Student: The target is an Lrp/AsnC family transcriptional regulator from the TACK group.

Target sequence: METGYILFSLKPGQKKDFILRIRKVKHVKEARLVLGNWDAIAKVEAEDVKELEKVFFNNIDKIPGLASSRLYIKACPRTRK

Starting antibody Fv, numbered sequentially along each chain: VH: QVQLQESGPGLVAPSQSLSITCTVSGFSLTDYNVNWVRQPPGKGLEWLGMIKFSGKTFYNSALKSRLSISKDNSKSQVFLKMNSLHTDDTARYYCARLFFQFPAYWGQGTTVTVSS VL: DIVLTQSPASLSASVGETVTITCRASGNIDSYLAWYQQKQGKSPQLLVYYAEFLLDGVPSRFSGSGSGTQYSLKINSLQPDDFGSYYCQHSDDTSTFGGGTKLEIK

The two are predicted to dock like this:
Amino acid sequence: METGYILFSLKPGQKKDFILRIRKVKHVKEARLVLGNWDAIAKVEAEDVKELEKVFFNNIDKIPGLASSRLYIKACPRTRK
Amino acid sequence: QVQLQESGPGLVAPSQSLSITCTVSGFSLTDYNVNWVRQPPGKGLEWLGMIKFSGKTFYNSALKSRLSISKDNSKSQVFLKMNSLHTDDTARYYCARLFFQFPAYWGQGTTVTVSS
Amino acid sequence: DIVLTQSPASLSASVGETVTITCRASGNIDSYLAWYQQKQGKSPQLLVYYAEFLLDGVPSRFSGSGSGTQYSLKINSLQPDDFGSYYCQHSDDTSTFGGGTKLEIK
């Protein structure tokens, strides 16, 4: 299970509607508005990194209200076994 | 411009195998998932299966033992194979590219008739 | 496996009327539901995704709603172009369609 975070910059007047839209999307686990340089953050999960990238590239930028976005993949600490 | 086109045999005898090719353009099969859906004459839509951009496949559980979906990314082709045909397999067969998890860009379909 | 029960199976209506088609799932599908229109002799066309979002270019007289196991497609002020068959679909890794609703001119 791979985890990522997407930061969103949103068009004016679209923040509430965008959060409702993005929360319905498969692979999106949490989404919320934030204060600062970015308008929103979402946590995303999939079985592998390529699935997260395809969700990011192929579909999420089609959600109305989005101005720009950036995907960060959670670093996976190595475990001692 | 996204396009999908199905090509199949038209008429097939019972107990034989069906092979249908979906040729795509305007997108890469390394980036998008493709569904197969069929529709018997005068009846509803039936989902057959999916091939993901990764090559992973999922099938309708009722048909899984008879279905195989594969692709050739370099030829922009997706393949459906169905064994042990019955007359009930007479249908129009579609391939479709997804928007999210929902088929959104459909081919025109190809009719397959299973008759002796 | 999820089963979708679509009702009514057929419906007659006049231009200008408002109609509602329902889709009931055998278990919670988390709004992983789409609606399709199919005109006779044509491929299906996606109208609504995630239960309530209209695909770009779909007229606003169409609306989807619902959650959990109960979903609806509403068509306000029917136009001649709206007559045909309608299908709901649940999709995750695997998928299933409802049985369809044929909408005919009265």

Tutor: Every structure and outcome here is a computational prediction, and none comes from an assay.

Student: The first step makes L:D92Y and L:D93G in CDR-L3, where both aspartates form salt bridges with the target's Lys26. Should these edits be avoided?

Tutor: Yes, predicted binding drops sharply, and no reliable pose emerges. Neither tyrosine nor glycine is charged, so the loop probably loses its attraction to that lysine.

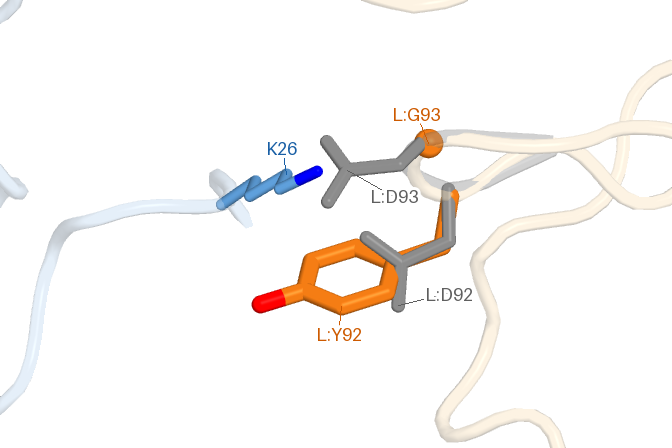
L:D92Y and L:D93G near target Lys26, overlaid on the earlier pose, with old side chains gray, new ones orange and target residues blue. Here and below, any dashes link polar atoms that lie close in one sampled model; only those that persist from model to model count as bonds in the text.

Student: Next come H:Y32D and L:D93Y. The CDR-H1 tyrosine rests against target Asn58, and the aspartate pairs with Lys26. Could this cost the binder some grip?

Tutor: Yes, the modelled grip loosens greatly, leaving no dependable pose. Losing a salt bridge could explain it, as could the new charge near Asn58.

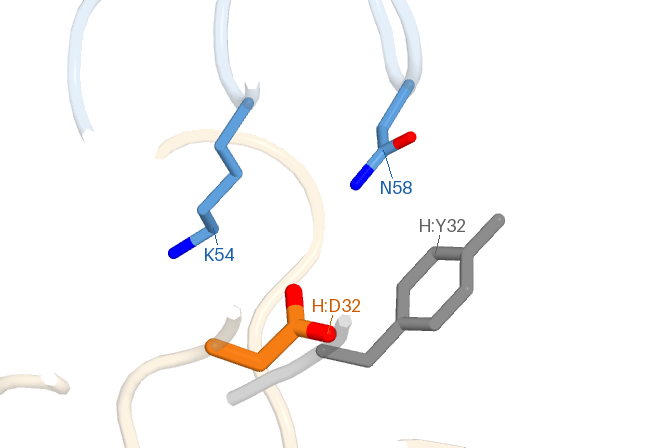
H:Y32D beside target Lys54 and Asn58.

Student: H:Phe53 in CDR-H2 lies against the target's helical Lys50, Glu51 and Lys54, while L:Phe53 in CDR-L2 touches Arg21 and Lys24. How would H:F53Q with L:F53T change engagement?

Tutor: Predicted engagement weakens drastically, and the binder's placement becomes uncertain. Long charged side chains have greasy stems, which these polar replacements probably cover less well than rings do.

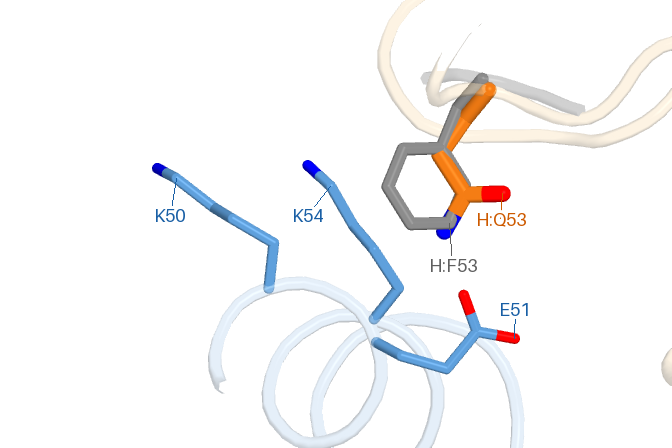
H:F53Q near target Lys50, Glu51 and Lys54, overlaid on the earlier pose.

Student: L:Tyr32 in CDR-L1 leans on target Lys26. L:Tyr50 in CDR-L2 touches Val25 and hydrogen-bonds to the Lys26 backbone. Does binding survive L:Y32T and L:Y50F intact?

Tutor: No, it is predicted to weaken greatly, with no trustworthy pose. Threonine has less reach and phenylalanine lacks the hydroxyl, so either could loosen the hold on this target loop.

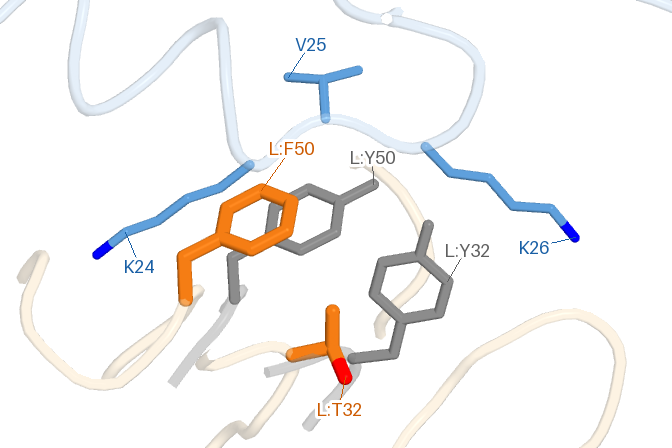
L:Y50F and L:Y32T beside target Lys24, Val25 and Lys26.

Student: H:Asn33 in CDR-H1 has no steady contact, and H:Phe53 covers target Lys50, Glu51 and Lys54. Should H:N33D and H:F53Y go into the affinity-maturation round?

Tutor: Yes, they boost predicted binding, and this becomes the reference. H:Asp33 forms a salt bridge with Lys54, while H:Tyr53 keeps the ring's contacts and adds a hydrogen bond to Asp48. The pose shifts: H:Asp31 pairs with Lys50, H:Tyr32 hydrogen-bonds to Asn58, and H:Phe99 meets Asn59. The added polar pairings plausibly help, though neither edit can be credited alone.

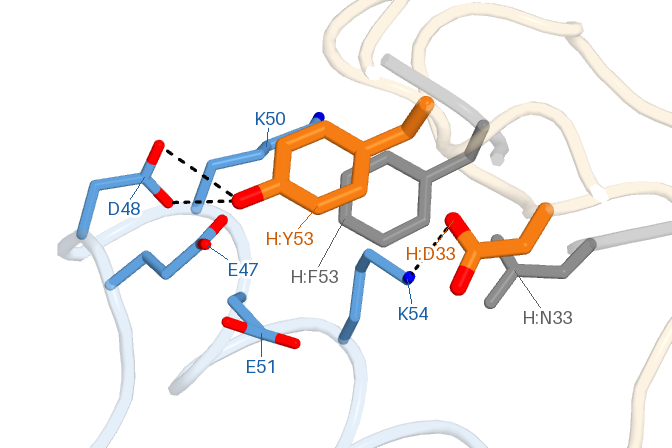
H:F53Y and H:N33D among target Glu47, Asp48, Lys50, Glu51 and Lys54.

Student: H:Y53F removes the hydroxyl that reaches target Asp48, and H:Q101P replaces a CDR-H3 glutamine lying against Lys26. Does the pair disrupt association?

Tutor: Yes, severely in the prediction, which finds no convincing pose. Phenylalanine already sat at H:53 in the starting design, so I suspect the proline, which restricts the backbone and may reshape the loop.

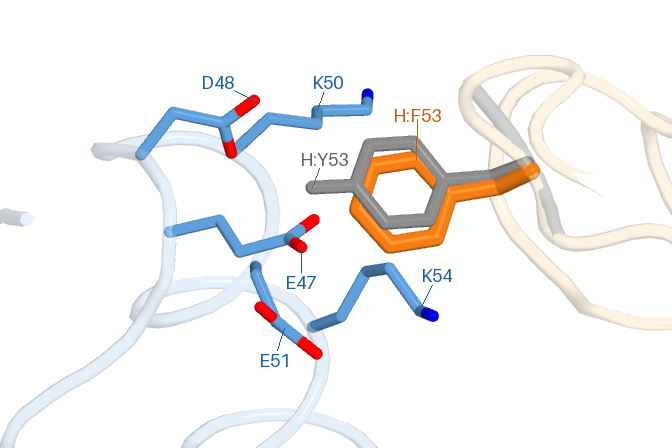
H:Y53F near target Asp48, Lys50, Glu51 and Lys54, overlaid on the earlier pose.

Student: What about H:Y53L with L:Y50H? The heavy-chain tyrosine holds target Asp48 and the adjoining helix; the light-chain one spans Lys24, Val25 and Lys26. Should these be avoided?

Tutor: Yes, computed binding falls steeply, and no pose is well supported. Both replacements are shorter, so they may miss the tyrosines' hydrogen bonds and cover less surface.

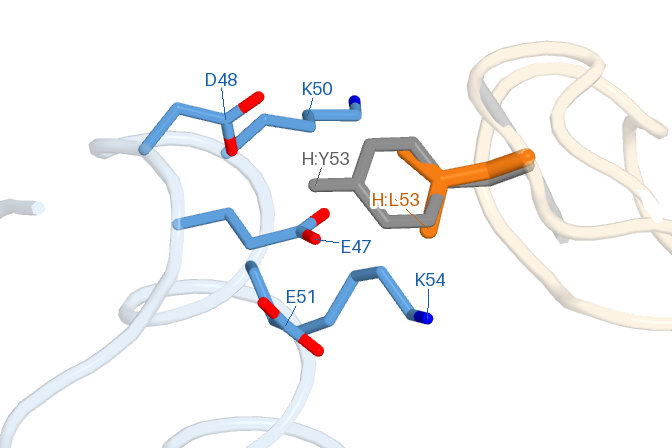
H:Y53L near target Asp48, Lys50, Glu51 and Lys54, overlaid on the earlier pose.

Student: Now H:Y53E changes that same heavy-chain tyrosine, and L:D92H replaces a salt-bridge partner of target Lys26. Could the grip suffer?

Tutor: Yes, the predicted grip is far looser, without a settled pose. Glutamate would bring negative charge near Asp48 and Glu51, and mostly neutral histidine is a poor partner for lysine. Either could be responsible.

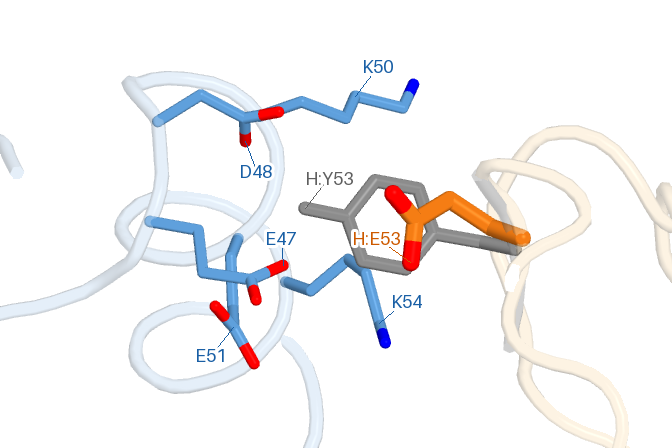
H:Y53E near target Glu47, Asp48, Lys50, Glu51 and Lys54, overlaid on the earlier pose.

Student: H:Phe99 in CDR-H3 rests on the target's helical Asn59 and Lys62, and L:Asp92 pairs with Lys26. How would H:F99V and L:D92T change engagement?

Tutor: Modelled engagement is much weaker, and the pose is unresolved. Valine probably falls short of the surface the ring covered, while threonine gives up the charge.

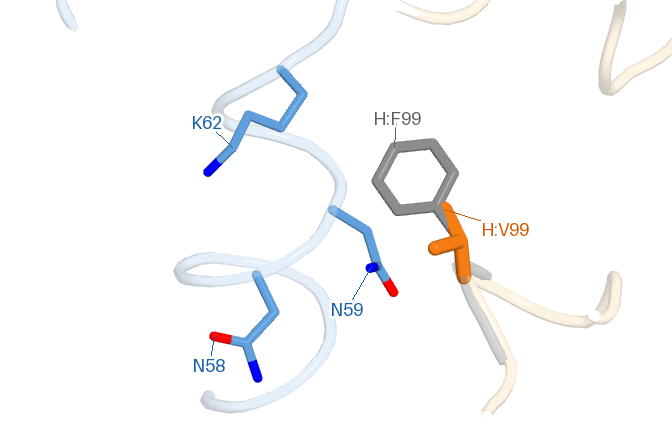
H:F99V near target Asn58, Asn59 and Lys62, overlaid on the earlier pose.

Student: In the reference, L:Phe53 touches target Arg21 and Ile63, and L:Asp93 pairs with Lys26. Does binding survive L:F53L and L:D93Y intact?

Tutor: No, predicted binding weakens, and the binder adopts a different pose. L:Leu53 meets Ile73, while L:Tyr93 touches Ser68 and hydrogen-bonds to the Ser69 backbone. Losing the salt bridge may have freed the binder to move to this less favorable arrangement.

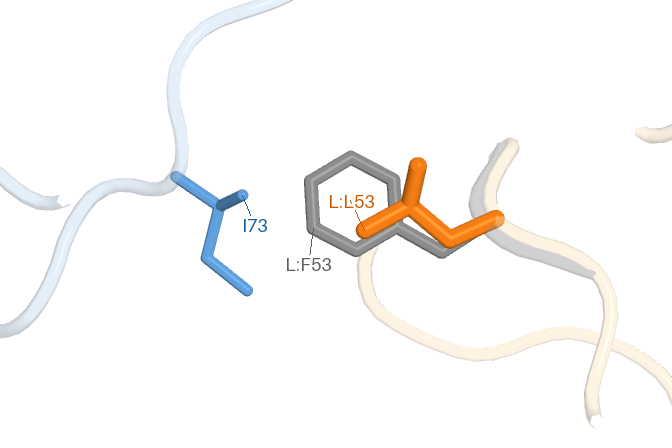
L:F53L beside target Ile73, with the old binder overlaid on the new pose.

Student: H:Y53F again removes the hydroxyl bonded to target Asp48, now alongside L:S31D, at a CDR-L1 serine touching Lys24. Should these go into affinity maturation?

Tutor: They are optional; predicted binding is about the same, so the reference stays. H:Phe53 loses Asp48 but still covers Lys50, Glu51 and Lys54. L:Asp31 gains a salt bridge with Lys24, and H:Asp31 a backbone hydrogen bond with Asn58. Gains may offset the loss, or the hydroxyl may matter little.

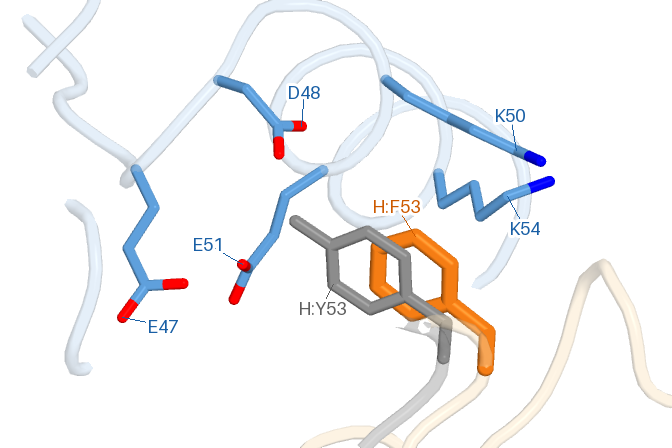
H:Y53F among target Glu47, Asp48, Lys50, Glu51 and Lys54.

Student: H:Gln101 touches target Lys26, and L:Tyr50 bonds to that lysine's backbone. Do H:Q101R and L:Y50Q disrupt association?

Tutor: Yes, predicted association is badly disrupted, with no credible pose. Arginine may repel the lysine, and glutamine lacks the flat ring that lay along the loop.

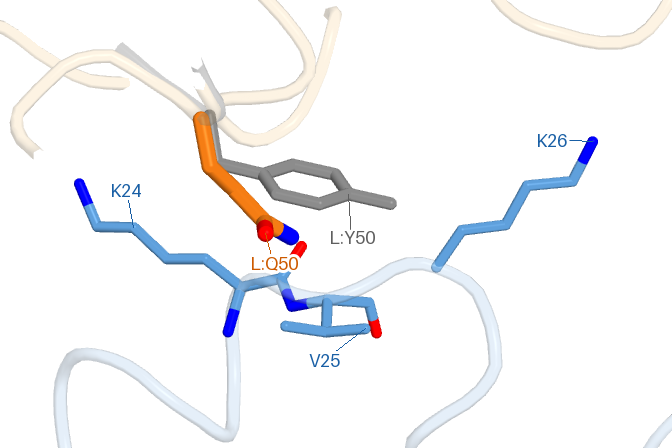
L:Y50Q near target Lys24, Val25 and Lys26, overlaid on the earlier pose.

Student: H:Asp31 in CDR-H1 forms a salt bridge with target Lys50, and L:Phe53 touches Arg21 and Ile63. Should H:D31I and L:F53L be avoided?

Tutor: No, they boost predicted binding and give the new reference. H:Ile31 and H:Tyr32 settle against Lys54, L:Leu53 stays on Arg21, and L:Ser31 hydrogen-bonds to Lys24. However, the Lys50 bridge goes, H:Tyr53 leaves Lys54, and H:Lys56 loses its bridge to Glu47, so the contacts don't clearly explain the gain. Leucine's acceptance here does point to L:D93Y as the likelier cause of the earlier change in pose.

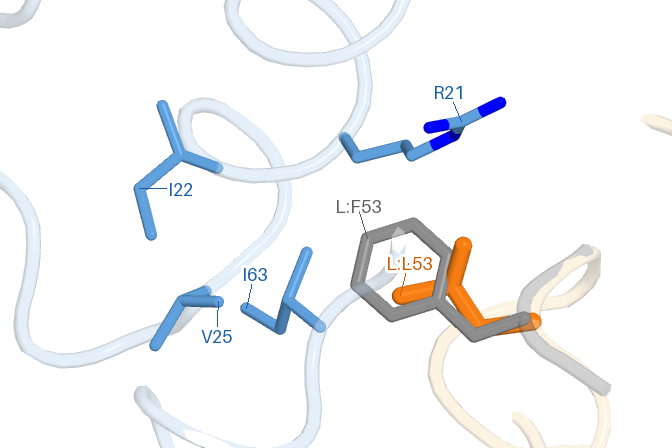
L:F53L among target Arg21, Ile22, Val25 and Ile63.

Student: H:Phe99 sits on target Asn59 and Lys62, and L:Tyr50 lies along Lys24 and Val25, bonded to the Lys26 backbone. Could H:F99Y with L:Y50H cost some grip?

Tutor: Yes, the computed grip loosens dramatically, and no pose stands out. Histidine may fail to reach the backbone, though the added hydroxyl at H:99 could also fit poorly.

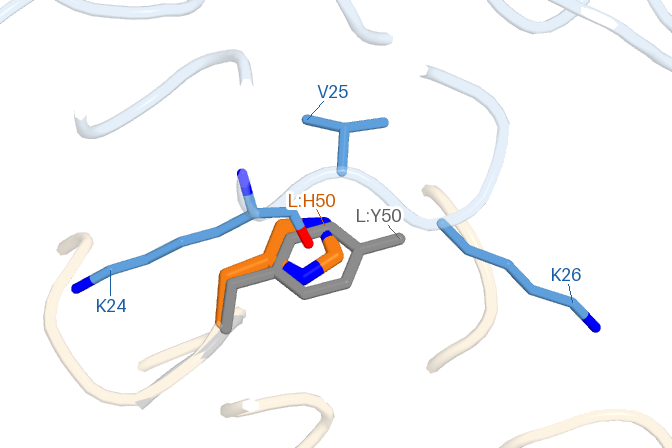
L:Y50H beside target Lys24, Val25 and Lys26.

Student: H:Phe100 in CDR-H3 nestles among target Val25, Asn59, Ile60 and Ile63, its backbone hydrogen-bonded to Asn59. How would H:F100N, with L:Y50W at the loop-binding tyrosine, change engagement?

Tutor: Predicted engagement falls a long way, leaving the pose in doubt. Asparagine is small and polar for such a greasy patch, while tryptophan is bulkier than tyrosine and lacks its hydroxyl. Both may contribute.

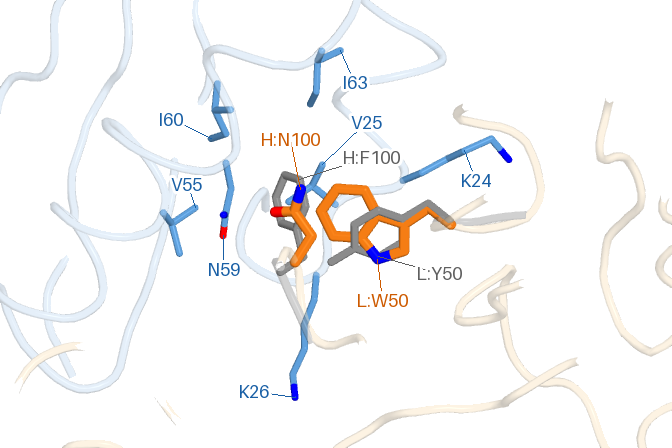
H:F100N and L:Y50W near target Val25, Lys26, Asn59, Ile60 and Ile63, overlaid on the earlier pose.

Student: In CDR-H1, H:Thr30 only grazes target Lys50, while H:Tyr32 rests on Lys54 and hydrogen-bonds to Asn58. Does binding survive H:T30V and H:Y32A intact?

Tutor: Yes, and it is predicted to improve, making this the reference. H:Val30 lies against Lys50, H:Ala32 just brushes Lys54, and H:Ile31 leaves that lysine. H:Tyr53 regains Lys54, H:Lys56 recovers its bridge to Glu47, and H:Phe100 reaches Val55. Removing the large ring may let the neighboring loops seat better, although the valine could contribute too.

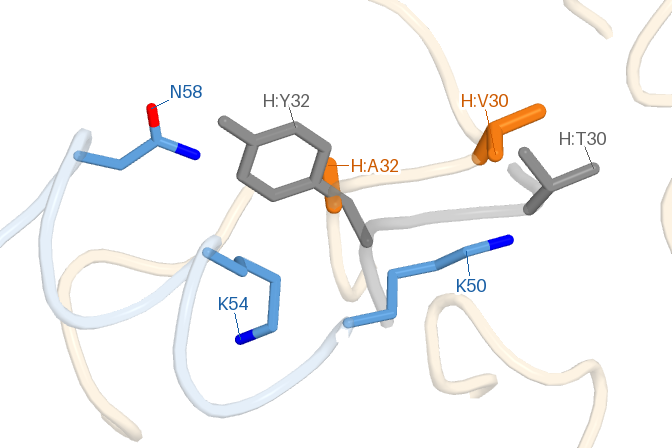
H:Y32A and H:T30V beside target Lys50, Lys54 and Asn58.

Student: Which design is best overall?

Tutor: This last reference, which carries H:T30V, H:D31I, H:Y32A, H:N33D, H:F53Y and L:F53L. Its predicted binding is far better than the starting design's, and its interface is modelled with confidence.

Final sequence: VH: QVQLQESGPGLVAPSQSLSITCTVSGFSLVIADVNWVRQPPGKGLEWLGMIKYSGKTFYNSALKSRLSISKDNSKSQVFLKMNSLHTDDTARYYCARLFFQFPAYWGQGTTVTVSS VL: DIVLTQSPASLSASVGETVTITCRASGNIDSYLAWYQQKQGKSPQLLVYYAELLLDGVPSRFSGSGSGTQYSLKINSLQPDDFGSYYCQHSDDTSTFGGGTKLEIK

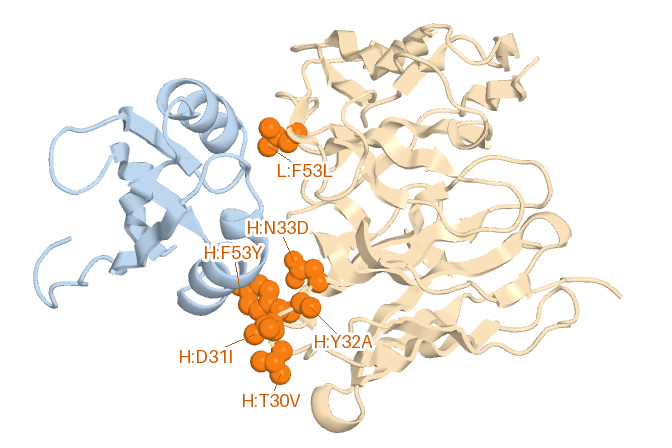
The whole final complex, with the target pale blue, the binder pale orange and side chains that differ from the start as orange spheres.

Student: So what does this target want from a binder?

Tutor: The predictions favor matched charges around a hydrophobic center. H:Phe100 fills the patch formed by target Val25, Val55, Ile60 and Ile63, with H:Phe99 on Asn59 and Lys62. Target Lys26 takes acids at L:92 and L:93, flanked by L:Tyr32 and H:Gln101, while L:Tyr50 bonds to its backbone. Elsewhere, H:Asp33 pairs with Lys54, L:Glu52 with Lys24, H:Lys52 with Glu51, and H:Lys56 with Glu47.

They also favor an aromatic ring at H:53, leucine or phenylalanine at L:53 against Arg21, and nonpolar residues at H:30 to H:32, with a small one at H:32. They argue against replacing L:Tyr50, removing the CDR-L3 acids, shrinking the CDR-H3 rings, or putting proline or arginine at H:101. Because every edit came with a partner, these preferences for individual positions remain inferences.